# Mutating a minibinder against a TubC N-terminal docking domain-containing protein

The target was the TubC N-terminal docking domain-containing protein from *Sporolactobacillus putidus*, or possibly one domain of it.

Target sequence: MENMNADEIIRSAEKEGCALSVENGYLKGSKQIPSRLMESLKANKQSIIEYLSRDSKARAAGFMVGVPGELYTLSVSRRADIFIEQINGVWTAYRSTYITGRPVNAYSKTIATGETLDYVLMKAKGYLQYIDRFRQRKRK

Starting minibinder sequence: MYTPEDKEIIREFAREFLGRVQRGEEDPVTFPVEKKDGTVIEVTAANEEEFRREAARLLELLRQ

Co-folded model of the target and the binder:
Amino acid sequence: MENMNADEIIRSAEKEGCALSVENGYLKGSKQIPSRLMESLKANKQSIIEYLSRDSKARAAGFMVGVPGELYTLSVSRRADIFIEQINGVWTAYRSTYITGRPVNAYSKTIATGETLDYVLMKAKGYLQYIDRFRQRKRK
Amino acid sequence: MYTPEDKEIIREFAREFLGRVQRGEEDPVTFPVEKKDGTVIEVTAANEEEFRREAARLLELLRQ
Repeated sequence: MENMNADEIIRSAEKEGCALSVENGYLKGSKQIPSRLMESLKANKQSIIEYLSRDSKARAAGFMVGVPGELYTLSVSRRADIFIEQINGVWTAYRSTYITGRPVNAYSKTIATGETLDYVLMKAKGYLQYIDRFRQRKRK
Repeated sequence: MYTPEDKEIIREFAREFLGRVQRGEEDPVTFPVEKKDGTVIEVTAANEEEFRREAARLLELLRQ
């Protein structure tokens, strides 16, 4: 379509040296926002704000940023990690377990899917807490 | 927009870094990636902030 999506607008601004951020619900740039992007930015303001808030939400929940706005990760054990990303527009938390510690031998199990990053982060945290309780009890 | 291939490379880097953290190692993780033209890119991370920065740099270098 004619409109750029949130990540395209953010990347375009960054190419011109303008880092976008959110302050008190307002979208701001590290310098004046390029005028050619202003109509797209106004048309997509809420999507941009939501996109920019993802990294901080994920970090607050203990996840590391893999791909800004798109992929978050946290280690579960020596052979398993949790990943969170959108798959077909749906936020998905899943565990990848690696045979011999190589990515090509991984298999995945879905922990949760949801419409929001917040929901999936909550479910992933609950899953981690549940696993930790089992490990502590089974170690006897 | 990041490609599935770019995301897979970042997942591999993340696993190497997270593996170090799980083992309690203090040494930086060095992660090499070979571009299609044969050039080798190396990224290094000792903590989460460096990982975030180096992952972003790797993504940019792969798009060239």

All structures and binding outcomes here were computed predictions, not measurements.

## E8F

With E8F, predicted binding held about steady. The mutation traded an acid for an aromatic ring in the binder's first helix. Neither version could be placed reliably on the target, and the starting design remained the best so far.

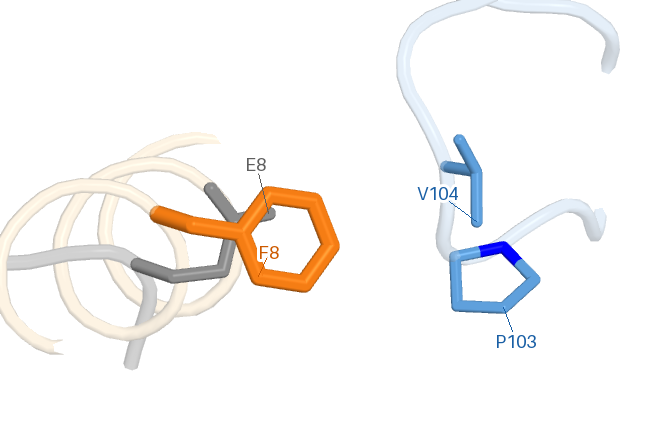
E8F with target Pro103 and Val104, showing the old side chain in gray, the new one in orange and target residues in blue. The close-ups each come from a single predicted structure, whose polar contacts are dashed; the description keeps to bonds found in a majority of the models.

## E12Y/E48F/F51W

In the model, E12Y/E48F/F51W appeared to weaken binding. Aromatic rings replaced an acid in each helix, and binder Phe51 in the second helix became bulkier. With the binding geometry still uncertain, no single mutation could be blamed, and none was kept.

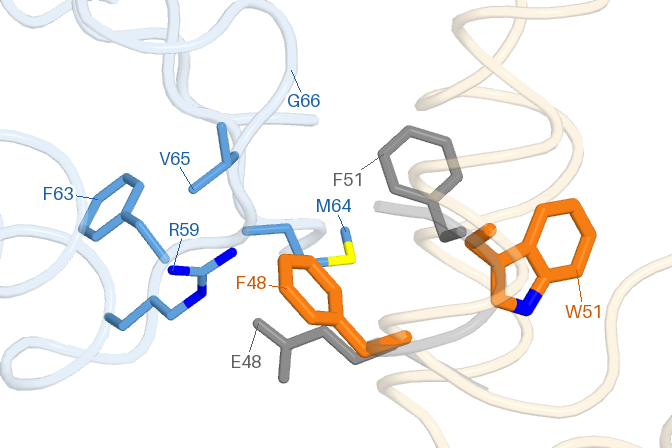
E48F and F51W with target Arg59, Phe63, Met64, Val65 and Gly66.

## K7H/R11W/L59I

Carrying K7H/R11W/L59I, the binder was predicted to bind worse than the best design so far. The first helix lost two positive side chains, and a second-helix leucine became isoleucine. No trustworthy contacts explained the decline, and the set was dropped.

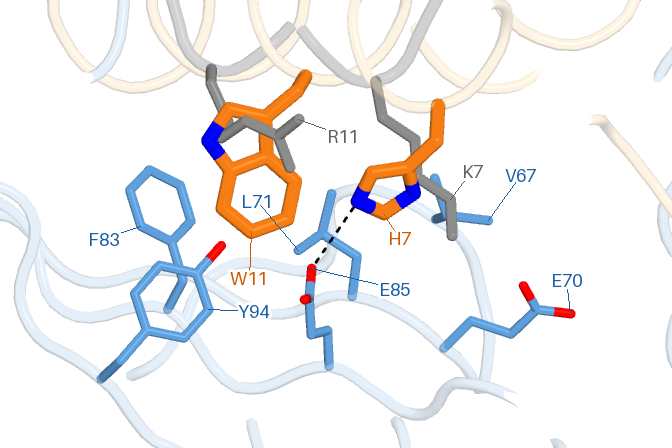
K7H and R11W with target Glu70, Phe83, Glu85 and Tyr94.

## L18Q

L18Q was tried next, and modelled binding hardly moved. A polar amide replaced a hydrophobic side chain in the first helix, but the binder's placement stayed unresolved. Leucine was retained.

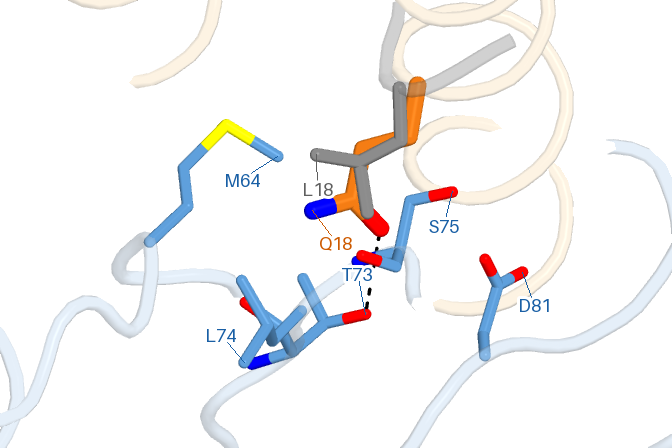
L18Q with target Met64, Thr73, Ser75 and Asp81.

## K7Y

In the prediction, K7Y left binding about the same. Exchanging this first-helix positive charge for an aromatic ring produced no dependable docking arrangement, so lysine stayed.

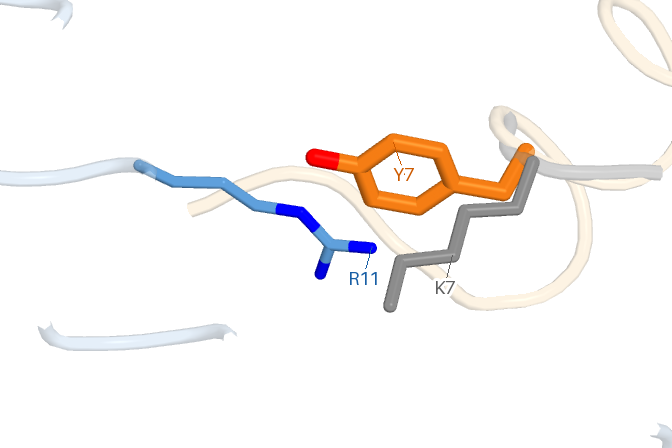
K7Y with target Arg11, the old binder overlaid on the new pose.

## R23D

Carrying R23D, the binder was expected to bind much like the best design so far. This first-helix charge reversal left the interface undefined and was not carried forward.

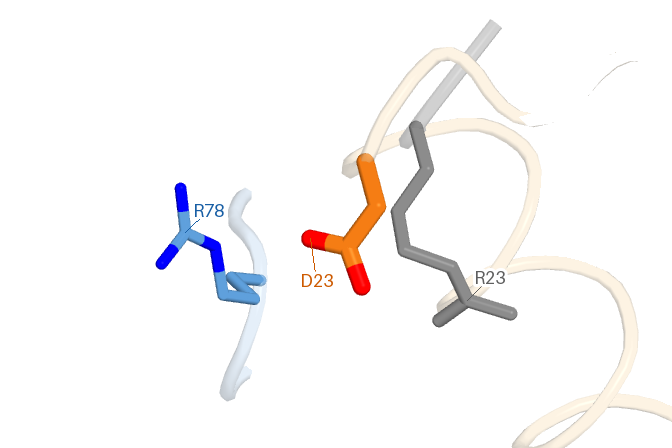
R23D with target Arg78.

## F51P

With F51P, predicted binding dropped. Proline lacks the backbone hydrogen-bond donor that helices rely on, so it may have disturbed the second helix, although no reliable complex was available to confirm this. Phenylalanine stayed.

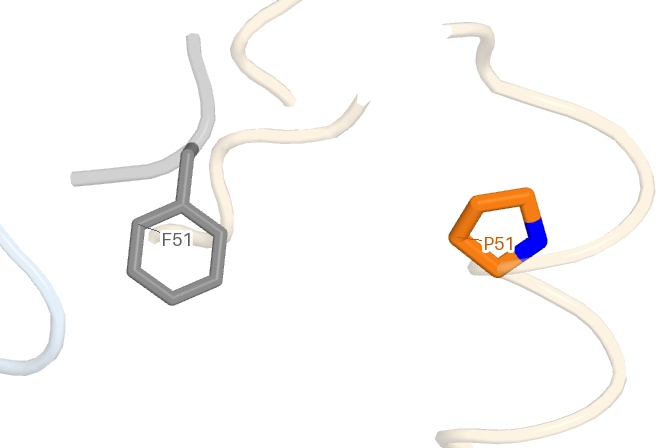
F51P, with the old binder overlaid on the new pose and no target residue close enough to draw.

## I10D/E48R

In the model, I10D/E48R appeared to make binding worse. It put an acid at a hydrophobic first-helix position and reversed a charge in the second helix. Placement was too uncertain to suggest a cause, and both mutations were discarded.

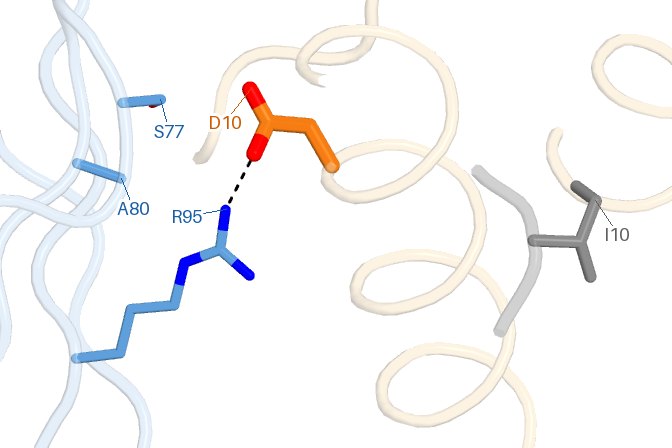
I10D with target Ser77, Ala80 and Arg95, the old binder overlaid on the new pose.

## I9A/L18N

Carrying I9A/L18N, the binder was predicted to bind better than the starting design and became the best design so far. It now had a well-defined position on the target. In its first helix, Ala9 made no lasting contact, while Asn18 lay against target Ser75 and Asp81 and hydrogen-bonded to Asp81.

A short amide plausibly suited this polar patch better than leucine or the longer glutamine tried earlier. However, asparagine was never introduced alone, so an indirect contribution from I9A remained possible.

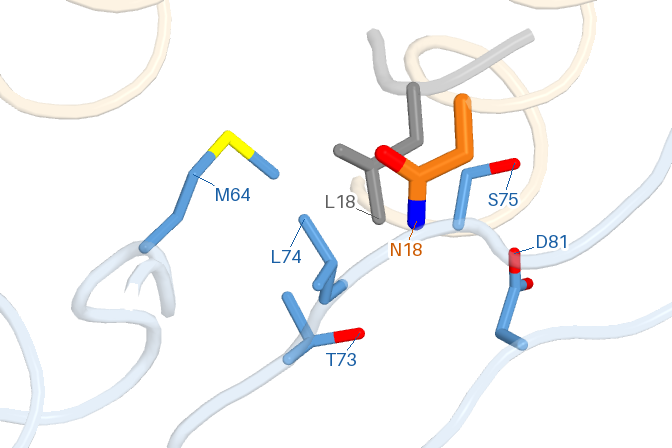
L18N with target Met64, Thr73, Ser75 and Asp81.

## R52E

When R52E was added, predicted binding rose sharply. Binder Arg52, in the second helix, had held a positive charge close to target Arg59. Glu52 instead formed a salt bridge with Arg59, rested against target Met64 and Val65, and hydrogen-bonded to the Val65 backbone.

Because this mutation came alone, the gain belonged to it, probably through turning repulsion into attraction. It was carried forward.

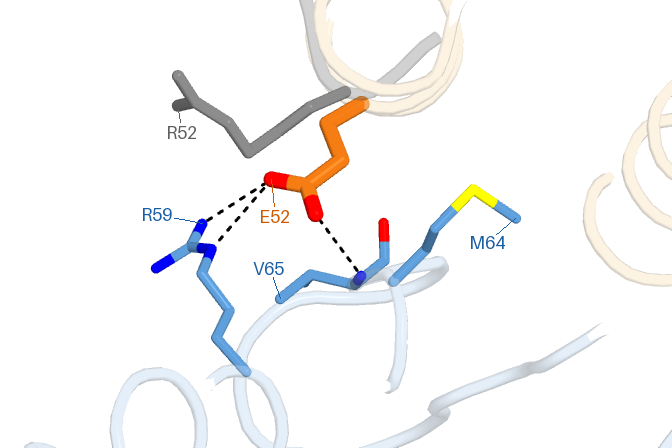
R52E with target Arg59, Met64 and Val65.

## N18H/Q22D/A55Q

In the model, N18H/Q22D/A55Q left binding far worse and was rejected. In the best design so far, binder Asn18 hydrogen-bonded to target Thr73 and Asp81. One helical turn along, Gln22 hydrogen-bonded to target Ser75 and touched Ser77 and Arg78. Binder Ala55, in the second helix, only grazed target Gly66.

The mutant could no longer be docked with confidence. Disrupted hydrogen bonds or crowding near Gly66 could have been responsible, but the effects could not be separated.

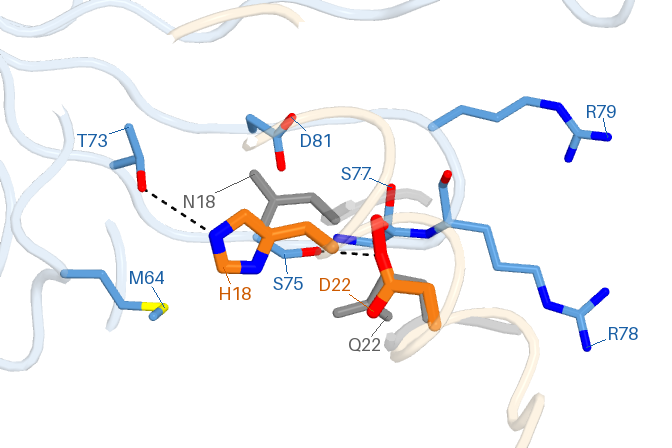
N18H and Q22D with target Thr73, Ser75, Ser77, Arg78 and Asp81.

## D6M

Carrying D6M, the binder was predicted to bind better than the best design so far, and the mutation was kept. Neither aspartate nor methionine at this first-helix position touched the target consistently. Elsewhere, packing was lost between binder Lys7 and target Glu70, and between binder Arg63 and target Arg11. The contacts did not explain the gain.

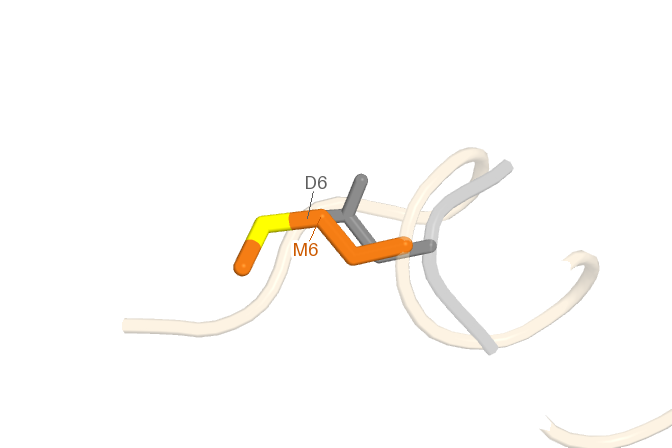
D6M, with no target residue close enough to draw.

## E16D/R20A/P32R

With E16D/R20A/P32R, computed binding rose, and all three were carried forward. Binder positions 16 and 20 lay in the first helix and position 32 in the first strand. None engaged the target steadily before or after, so the benefit was presumably indirect and could not be assigned to one mutation.

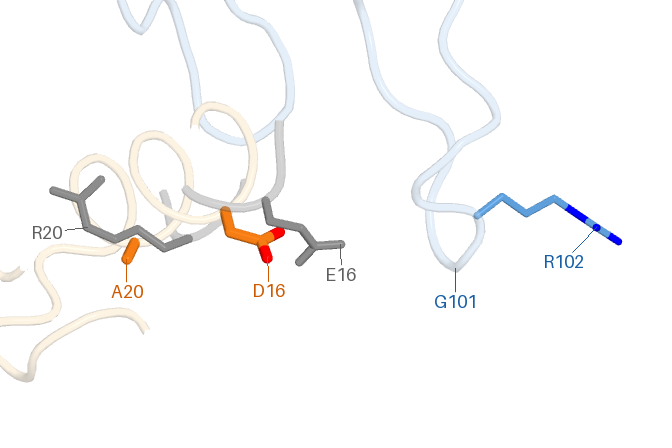
E16D and R20A with target Gly101 and Arg102.

## K7R/E52K

In the model, K7R/E52K appeared to weaken binding greatly and was discarded. Binder Arg7 kept the salt bridge that Lys7 made with target Glu70, adding another with Glu85 and a hydrogen bond to the Gln86 backbone. Binder Lys52, however, gave up the glutamate's contacts and returned a positive charge to the neighborhood of target Arg59. Binder Ile10 also lost contact with target Leu71, as did binder Phe51 with target Gly66 and Thr73.

Given the R52E result, repulsion at position 52 was the likeliest cause, though K7R was not tested alone.

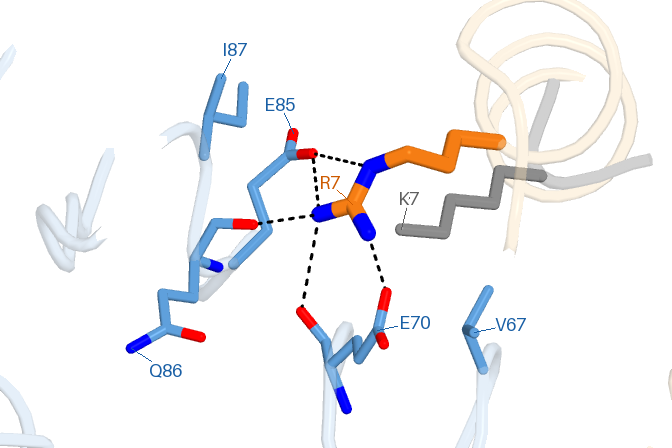
K7R with target Glu70, Glu85 and Gln86.

## A14V/L59T

Carrying A14V/L59T, the binder was predicted to bind far worse than the best design so far, and neither mutation was kept. In the first helix, Val14 sat against target Thr73 and Phe83, as alanine had. In the second, Leu59 had packed against target Val67, whereas the smaller, polar Thr59 only brushed Gly66 and Val67.

Binder Lys7 switched its salt bridge from target Glu70 to Glu85, while binder Arg11 and Asn18 lost hydrogen bonds to target Tyr94 and Thr73, respectively. Extra bulk at 14, poorer packing at 59, or both may have shifted the interface.

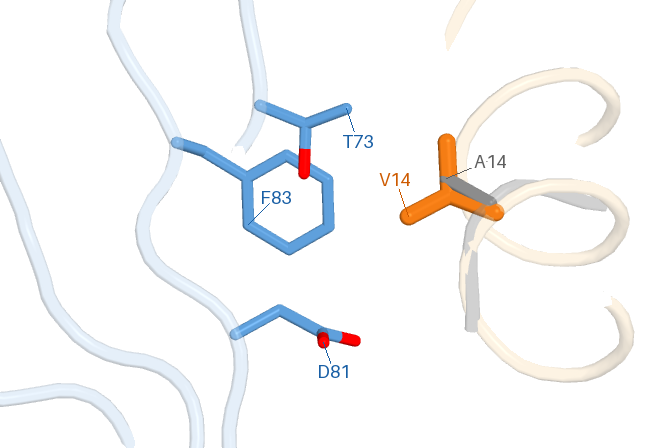
A14V with target Thr73, Asp81 and Phe83.

## Y2W/R11M/N18Y

With Y2W/R11M/N18Y, predicted binding fell steeply, and the set was dropped. Binder Tyr2, in a loop, had rested on target Val67 and Glu70. Binder Arg11 had lain against target Phe83, with a salt bridge to Glu85 and a hydrogen bond to Tyr94.

Methionine could not supply that polar chemistry, and the larger rings at 2 and 18 may have fitted poorly. The mutant had no reliable placement, so the cause remained uncertain.

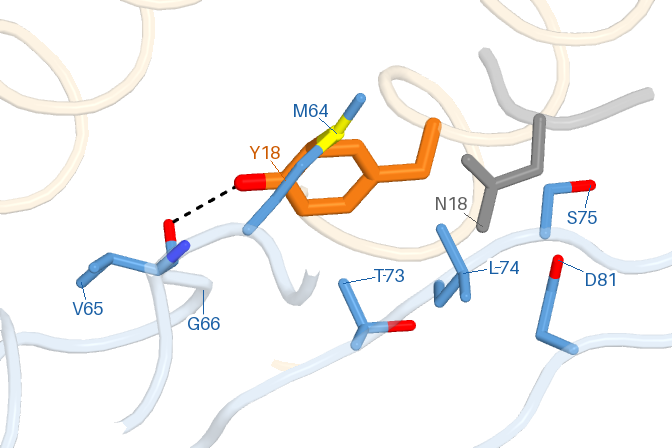
N18Y with target Met64, Thr73, Ser75 and Asp81.

## N18V/E52Q

In the model, N18V/E52Q left the binder far worse at binding and was not kept. Binder Val18 still touched target Ser75 and Asp81 but lacked asparagine's hydrogen bonds. Binder Gln52 preserved the contacts with target Met64 and Val65, but offered Arg59 a hydrogen bond in place of a salt bridge. Binder Phe51 also lost contact with target Gly66.

Most packing survived, suggesting that hydrogen bonding at 18, charge at 52, or both mattered beyond simply filling space.

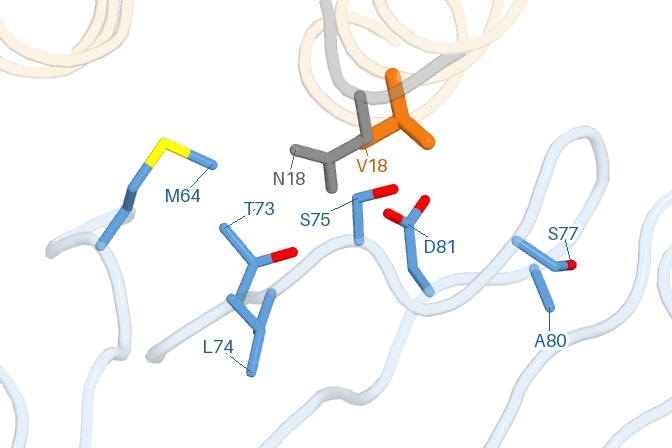
N18V with target Thr73, Ser75 and Asp81.

## The final design: D6M/I9A/E16D/L18N/R20A/P32R/R52E

The best design overall was predicted to bind far better than the start and had a confidently modelled interface.

Final sequence: MYTPEMKEAIREFARDFNGAVQRGEEDPVTFRVEKKDGTVIEVTAANEEEFEREAARLLELLRQ

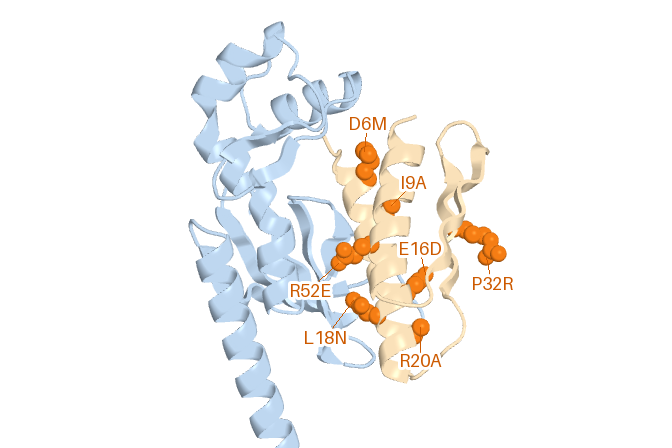
The final complex, with the target pale blue, the binder pale orange and side chains that differ from the start as orange spheres.

## What this target wants from a binder

The predictions most clearly favored glutamate at binder position 52, opposite target Arg59. They also favored designs with Asn18 and Gln22, whose amides hydrogen-bonded to the target's polar patch of Thr73, Ser75 and Asp81, although that evidence came from combined mutations.

In the favored design, binder Tyr2, Ile10, Phe17, Phe51 and Leu59 supplied aromatic or aliphatic packing across target Met64, Gly66, Val67 and Leu71, and the binder's small Ala14 fitted against target Thr73 and Phe83. Positive binder residues Lys7 and Arg11 paired with target Glu70 and Glu85. Mutations without steady target contacts also helped, for unclear reasons.

The predictions argued most directly against a positive charge at binder position 52, and also against proline at 51. With less certainty about individual blame, they disfavored designs that neutralized 52, put rings or valine at 18, removed the charge at 11, enlarged 14, or made 59 small and polar.